A phenylalanine is the lone aromatic residue in the binding site considered here on bacterial 50S ribosomal protein L22. The site spans helices and strands rich in aliphatic side chains, and the binder is a 66-residue minibinder with three helices.

Target sequence: MIITAKATNLGSTPRKVNLVLKSIVGMTPDQALTSLSFTPKRAAGLVAKVIKQAIANANNNFKVGQVVLKIDSAFATKGRTIKKGHQAARGRFKPIEKVASHVTINLKVQTPNKPKLSK

Starting binder: SDDHRLVMFILLGVAYGLYAGMYPEKREEIRRRFERLIEQLPGTEQMRQAARENFEIALEWWRAQQ

Structure prediction before any mutation:
Amino acid sequence: MIITAKATNLGSTPRKVNLVLKSIVGMTPDQALTSLSFTPKRAAGLVAKVIKQAIANANNNFKVGQVVLKIDSAFATKGRTIKKGHQAARGRFKPIEKVASHVTINLKVQTPNKPKLSK
Amino acid sequence: SDDHRLVMFILLGVAYGLYAGMYPEKREEIRRRFERLIEQLPGTEQMRQAARENFEIALEWWRAQQ
């Protein structure tokens, strides 16, 4: 079973986002969030702890139907390009392009209660 | 960085949405905790909205699997 997470027109370039996405493919969300939390910001570490706890709580409460998530594939594509001009500078136009990203993350969902194959 | 933050918000949405789907009796409590979390974390409103959208996608996806 595959669940697809999506976000559109986000304010980072596809190249930068793809570098992050490449680093987390094959990880569980817990591992990915821990890896992402190794940024210089201390607040990211607190986020990773909260997510880890939330995932652990779900697993503990649903031991029989425990859900296993794995990042199966992830990629970013070019989204909307917004040309911004600096008309504030009189007599001078400086074009600024803001390239957005469309992000797709496919997570493989496995349940420990595998459906019995009757055939 | 904004790249890492963006990906974190998406994954948060998916994780909490699945959690809310698995526990229908606690769904509103889980939703409130999710909203508090994404409001407290540094990020843009666009990132928070992406998290919310993926929360609903994951919740509905789980319900459809039942």

All structures are computed, and every outcome comes from comparing predicted interfaces rather than from measurement. Substitutions are always in the binder, and each variant is compared with the reference, the best design up to that point.

## L6F+M8V

Q: What does L6F+M8V do in the first helix?

A: Predicted affinity stays about the same, and the starting design remains the reference. Binder F6 rests on target L10 as leucine does. V8 keeps methionine's contacts with target L33 and L36 and adds I51, while binder I10 loses target I105. The hydrophobic gains and losses may cancel.

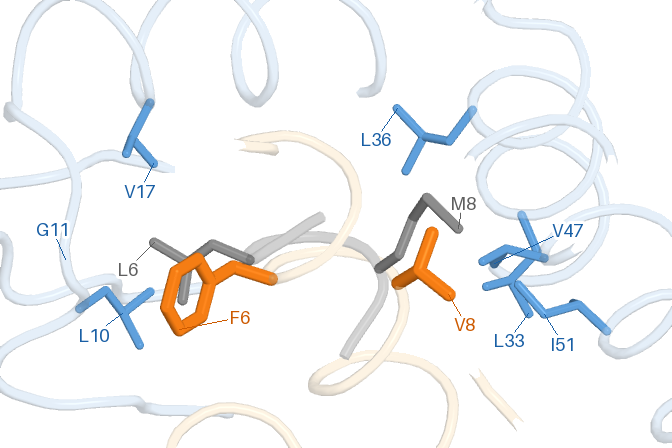
L6F+M8V near target L10, L33, L36 and I51, with old side chains gray, new ones orange and target residues blue. Each close-up shows one of several predicted models, with close polar atoms joined by dashes; only those that persist from model to model count as bonds in the text.

## M22I

Q: How does M22I, a branched replacement at the end of the first helix, fare?

A: It ranks level with the reference and is not kept. Both side chains lie against target F62 and V67, and binder W62 picks up target T111. Either hydrophobic shape seems to serve this patch.

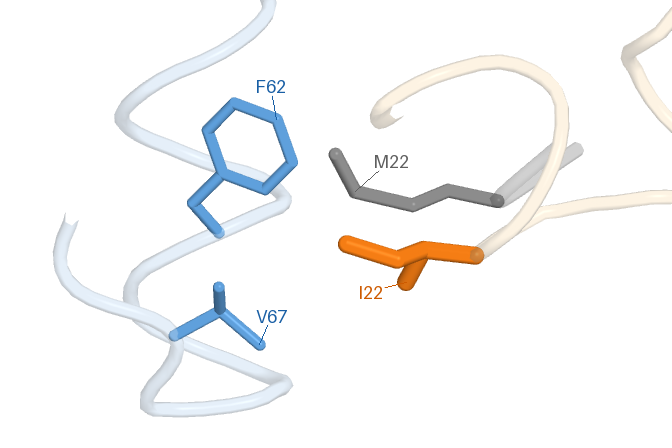
M22I beside target F62 and V67.

## H4E

Q: What happens when H4E puts an acid early in the first helix?

A: Binding is predicted to change little, so the reference stands. E4 keeps histidine's contacts with target V20 and L36 but exchanges T39 for F38. The binder also shifts: its D3 and L6 engage target N9, while contacts such as binder V7 with target V20 disappear. The rearrangement brings no clear advantage.

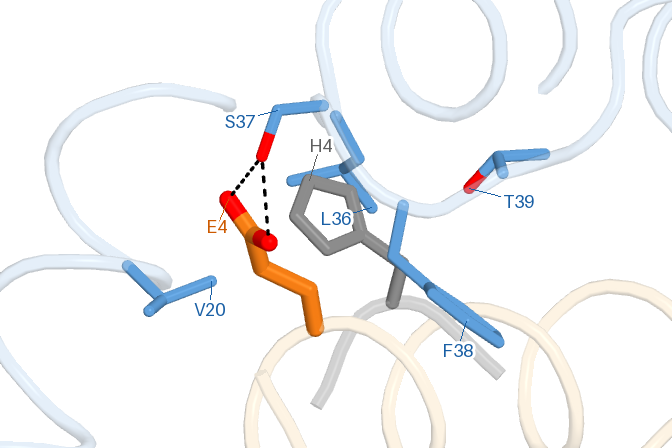
H4E near target V20, L36, F38 and T39.

## L18T+M22K

Q: What follows from L18T+M22K, late in the first helix?

A: The variant ranks far lower and is dropped. In the reference, binder L18 meets target I3 and L69, and M22 covers target F62 and V67. The variant cannot be placed reliably, so its contacts are unknown. A small polar group and a charge probably suit these nonpolar surfaces poorly, though their separate effects are unresolved.

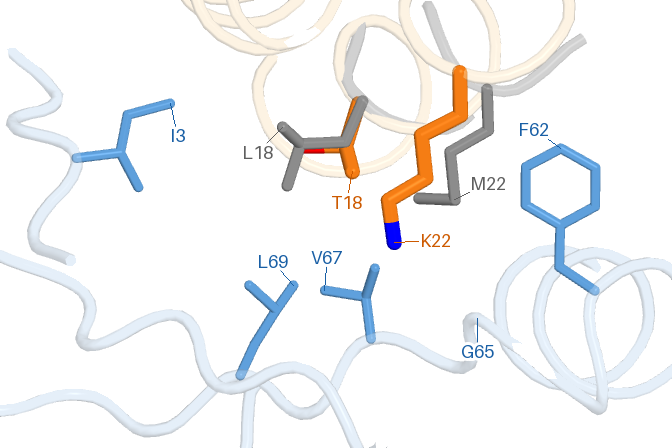
L18T+M22K laid onto the reference pose, near target I3, F62, V67 and L69.

## I57M

Q: Does I57M in the third helix make a difference?

A: It is predicted to boost binding, and this variant becomes the reference. Isoleucine only grazes target T4, whereas methionine settles against I3 and A5. Alternate side chains on a strand point the same way, and the longer, flexible methionine appears able to span this nonpolar pair.

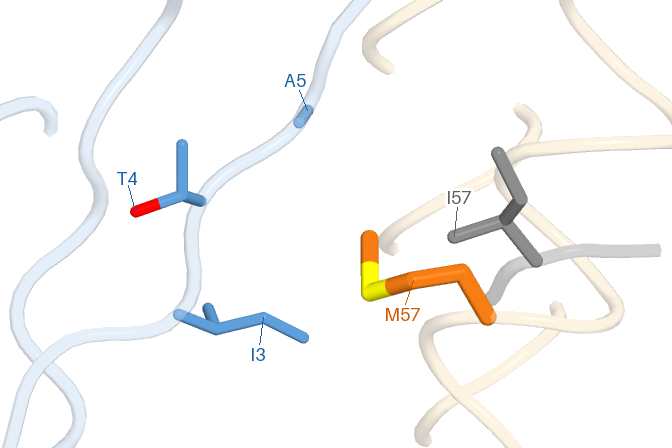
I57M alongside target I3, T4 and A5.

## L11F

Q: What comes of L11F in the middle of the first helix?

A: Predicted affinity falls, so leucine stays. Binder L11 sits among target L33, I71 and I105. Phenylalanine keeps the latter two and reaches P29 and L107, but gives up L33. Despite gains elsewhere, binder V7 loses target V20 and L21, and binder I10 loses target V103. The rigid ring may fit only by unseating its neighbours.

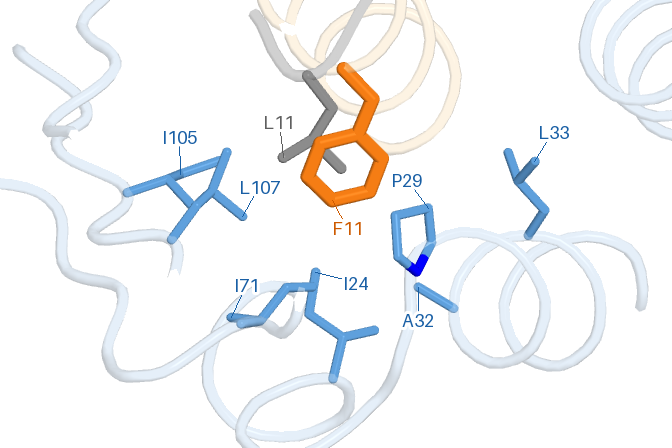
L11F among target P29, L33, I71, I105 and L107.

## A15T+A50R

Q: How does A15T+A50R, replacing alanines in the first and third helices, compare?

A: It is predicted to destabilize the complex greatly and is discarded. In the reference, binder A15 just brushes target F62, as binder A50 does target A7. No dependable arrangement emerges for the variant. Threonine's polar branch or arginine's charged bulk could be hard to accommodate, but neither is tested alone.

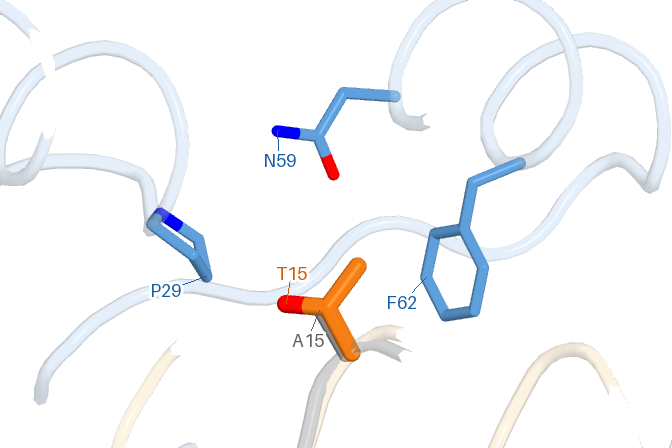
A15T laid onto the reference pose, near target P29, N59 and F62.

## A58P+Q66N

Q: What is the effect of A58P+Q66N, in the third helix and the tail?

A: The pair is expected to hurt badly and is not kept. Binder A58 lightly touches target I3, while proline has no persistent partner, and position 66 has none in either form. The binder shifts, and although it gains contacts elsewhere, its L11 loses target I71 and I105. Proline's disruption of helical hydrogen bonding is a plausible cause, but the substitutions are not separated.

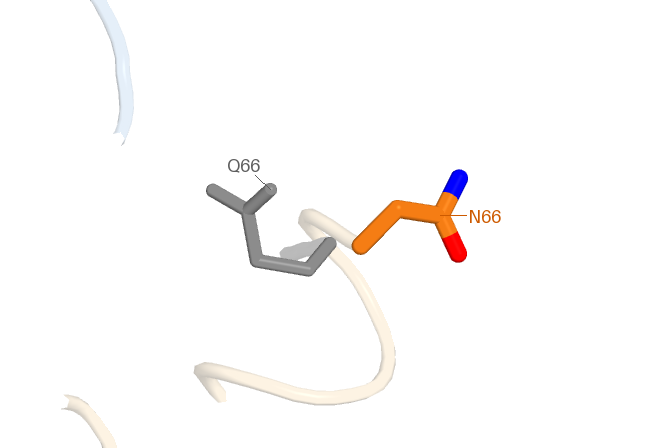
Q66N with the old binder laid onto the new pose and no target residue close enough to draw.

## W61R

Q: What does W61R do late in the third helix?

A: Predicted affinity falls steeply, and tryptophan is retained. Binder W61 lies against target M1, I2, I3 and V109. Arginine hydrogen bonds to the I2 backbone and still touches I3, but lets go of M1 and V109. Tryptophan already makes that hydrogen bond in the starting design, so the missing ingredient is probably its broad ring.

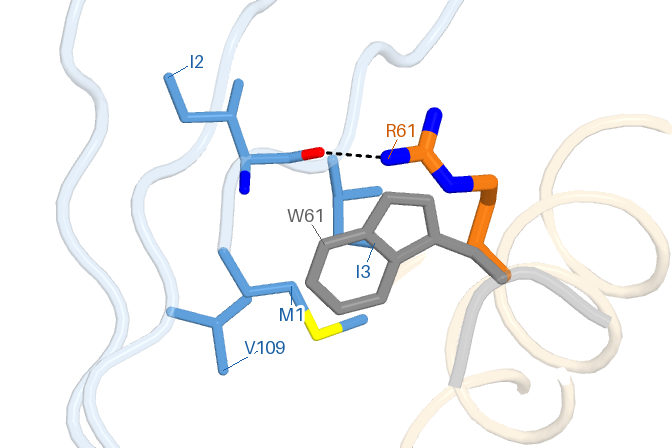
W61R near target M1, I2, I3 and V109.

## D2A+D3A

Q: What happens when D2A+D3A removes two acids near the amino terminus?

A: The ranking hardly moves, and the reference is unchanged. Binder D2 has no lasting contact, and A2 merely skims target G11. A3 gives up aspartate's hydrogen bond to target S12, keeps K16 and adds V17. Binder Q46 also loses target N9 and L10, so these polar links look dispensable or readily offset.

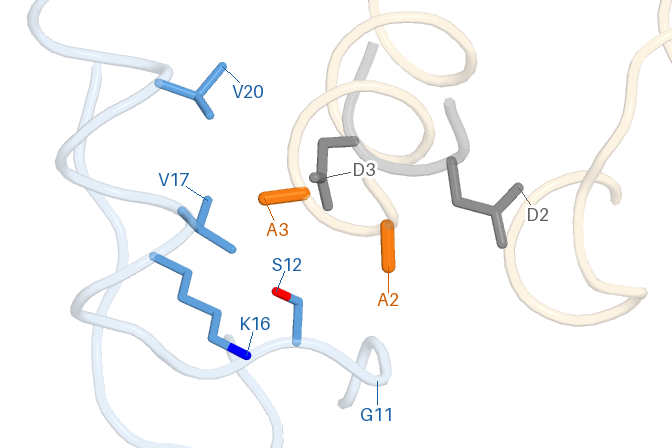
D2A+D3A near target G11, S12, K16 and V17.

## A58V

Q: How does the third helix respond to A58V?

A: The substitution is predicted to diminish binding, so alanine stays. Valine makes fuller contact with target I3, and binder Y16 and Y19 gain hydrogen bonds. However, binder V14, Q46 and W61 lose packing against target A5, L10 and I2, respectively. Valine is bulkier and less suited to a helix than alanine, which may unsettle the surrounding fit.

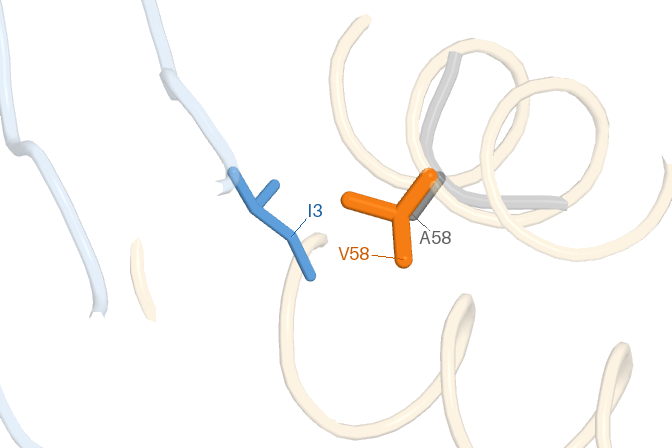
A58V beside target I3.

## A15K+P42R

Q: Where does A15K+P42R, adding positive charges to the first helix and a loop, rank?

A: It ranks far lower and is set aside. In the reference, binder A15 is marginally in touch with target F62, and P42 has no consistent partner. The variant's placement is too uncertain to read contacts from. Burying lysine could be costly, as could losing proline's hold on the loop's shape.

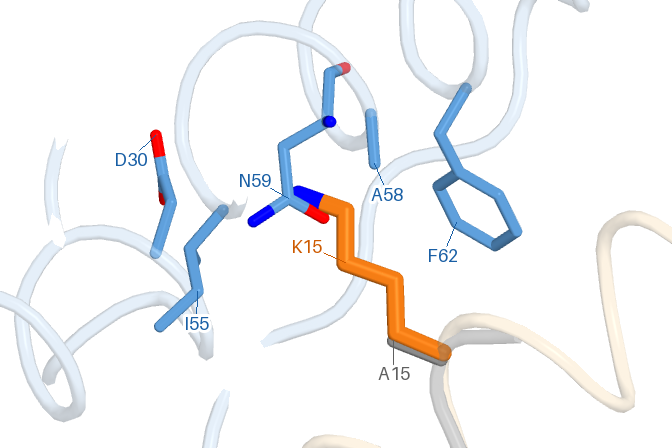
A15K laid onto the reference pose, near target D30, I55, A58 and F62.

## L41I

Q: Does L41I matter in the loop after the second helix?

A: Predicted binding is essentially unchanged, and leucine remains. Binder L41 contacts target I51, and isoleucine adds V47, while binder Q46 loses target N9 and L10. Both isomers appear adequate for this hydrophobic helix face.

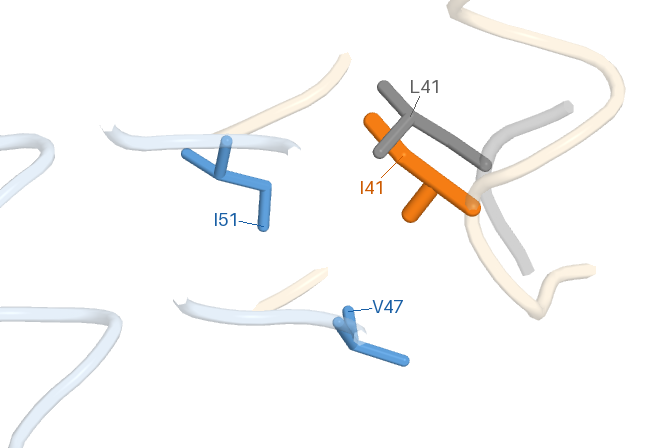
L41I beside target V47 and I51.

## D3A+A15M

Q: What does D3A+A15M do in the first helix?

A: It is predicted to stabilize the complex and becomes the new reference. Where alanine scarcely reaches target F62, binder M15 nestles against P29, L33 and F62. A3 again trades the hydrogen bond to target S12 for contact with V17. Binder L6, M8 and Y19 gain target V17, I51 and A58, respectively.

Because D3A is neutral alongside D2A, methionine filling a nonpolar space is the likelier explanation, although no variant tests A15M alone.

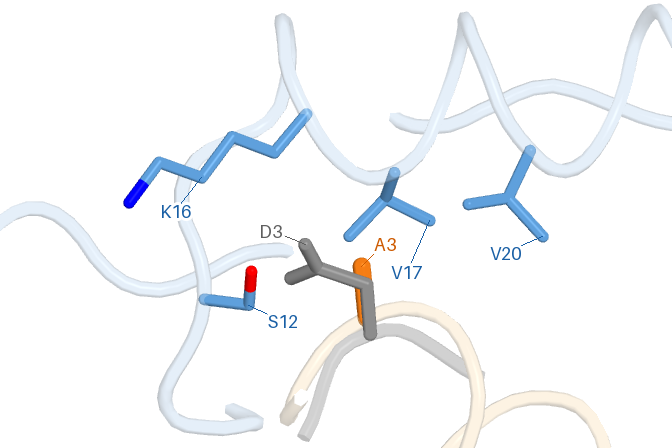
D3A near target S12, K16, V17 and V20.

## Q46R

Q: How does Q46R, early in the third helix, fare?

A: It is expected neither to help nor to hurt appreciably, and is not carried forward. Glutamine hydrogen bonds to the backbone of target N9 and leans on L10, whereas arginine only skirts T8, N9 and L10. This agrees with earlier variants that lose those contacts at little apparent cost.

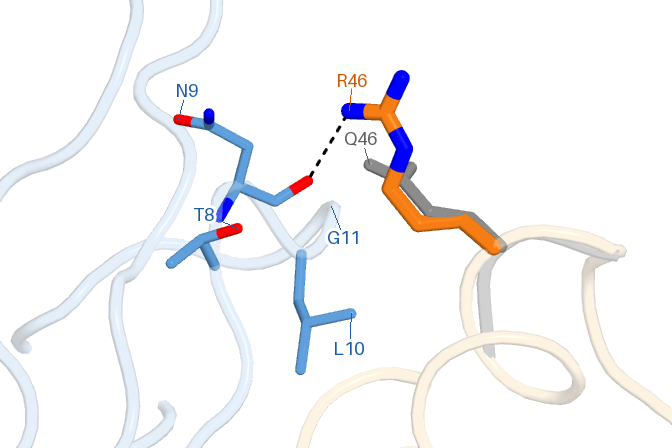
Q46R near target T8, N9 and L10.

## A3I

Q: What does a larger side chain bring in A3I?

A: Predicted affinity holds steady, and the reference keeps alanine. Isoleucine retains target K16 and V17 and adds S12 and V20. Meanwhile, binder L6 swaps target V17 for A7, and binder V7 and I10 lose target V20 and V103, respectively. Packing seems to be redistributed rather than improved.

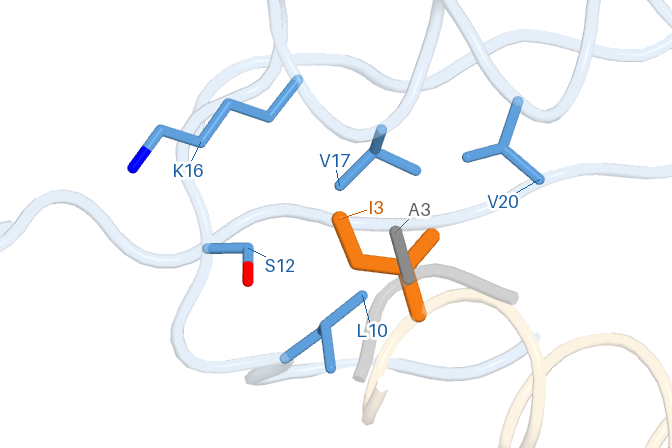
A3I near target S12, K16, V17 and V20.

## What the predictions favor

The best design overall carries D3A+A15M+I57M. It ranks far higher than the start, and its interface is predicted with confidence.

Final binder: SDAHRLVMFILLGVMYGLYAGMYPEKREEIRRRFERLIEQLPGTEQMRQAARENFEMALEWWRAQQ

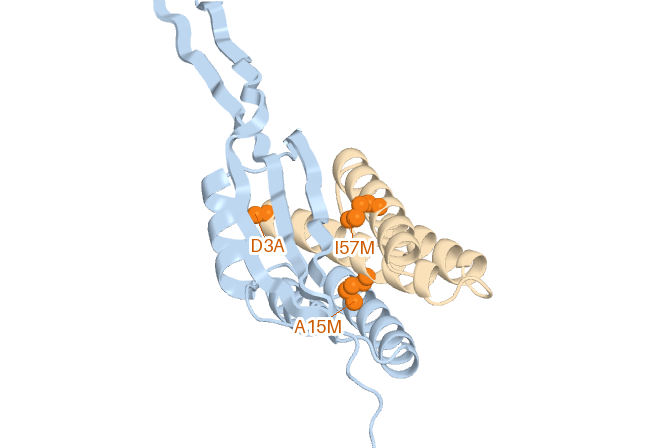
The final complex, with the target pale blue, the binder pale orange and the side chains of D3A+A15M+I57M as orange spheres.

The predictions favor a long hydrophobic face on the binder's first helix. Binder V7, M8, I10 and L11 cover target L21, L33, L36, I71 and I105, with leucine preferred to phenylalanine at position 11. Further along, the favored design has methionine at 15 reaching target P29, L33 and F62, leucine at 18, and a hydrophobic residue at 22, where methionine and isoleucine both serve.

On the third helix, the predictions favor flexible methionine at 57, small alanine at 58 and tryptophan at 61, all facing the target strand around I3. Binder positions 3, 4, 41 and 46 tolerate the replacements tried.

The models argue against arginine at 61 and valine at 58. Paired substitutions also suggest avoiding polar or charged residues at 15, 18 and 22, arginine at 42 or 50, and proline in the third helix. Added bulk looks most useful where it reaches uncovered nonpolar surface without displacing its neighbours.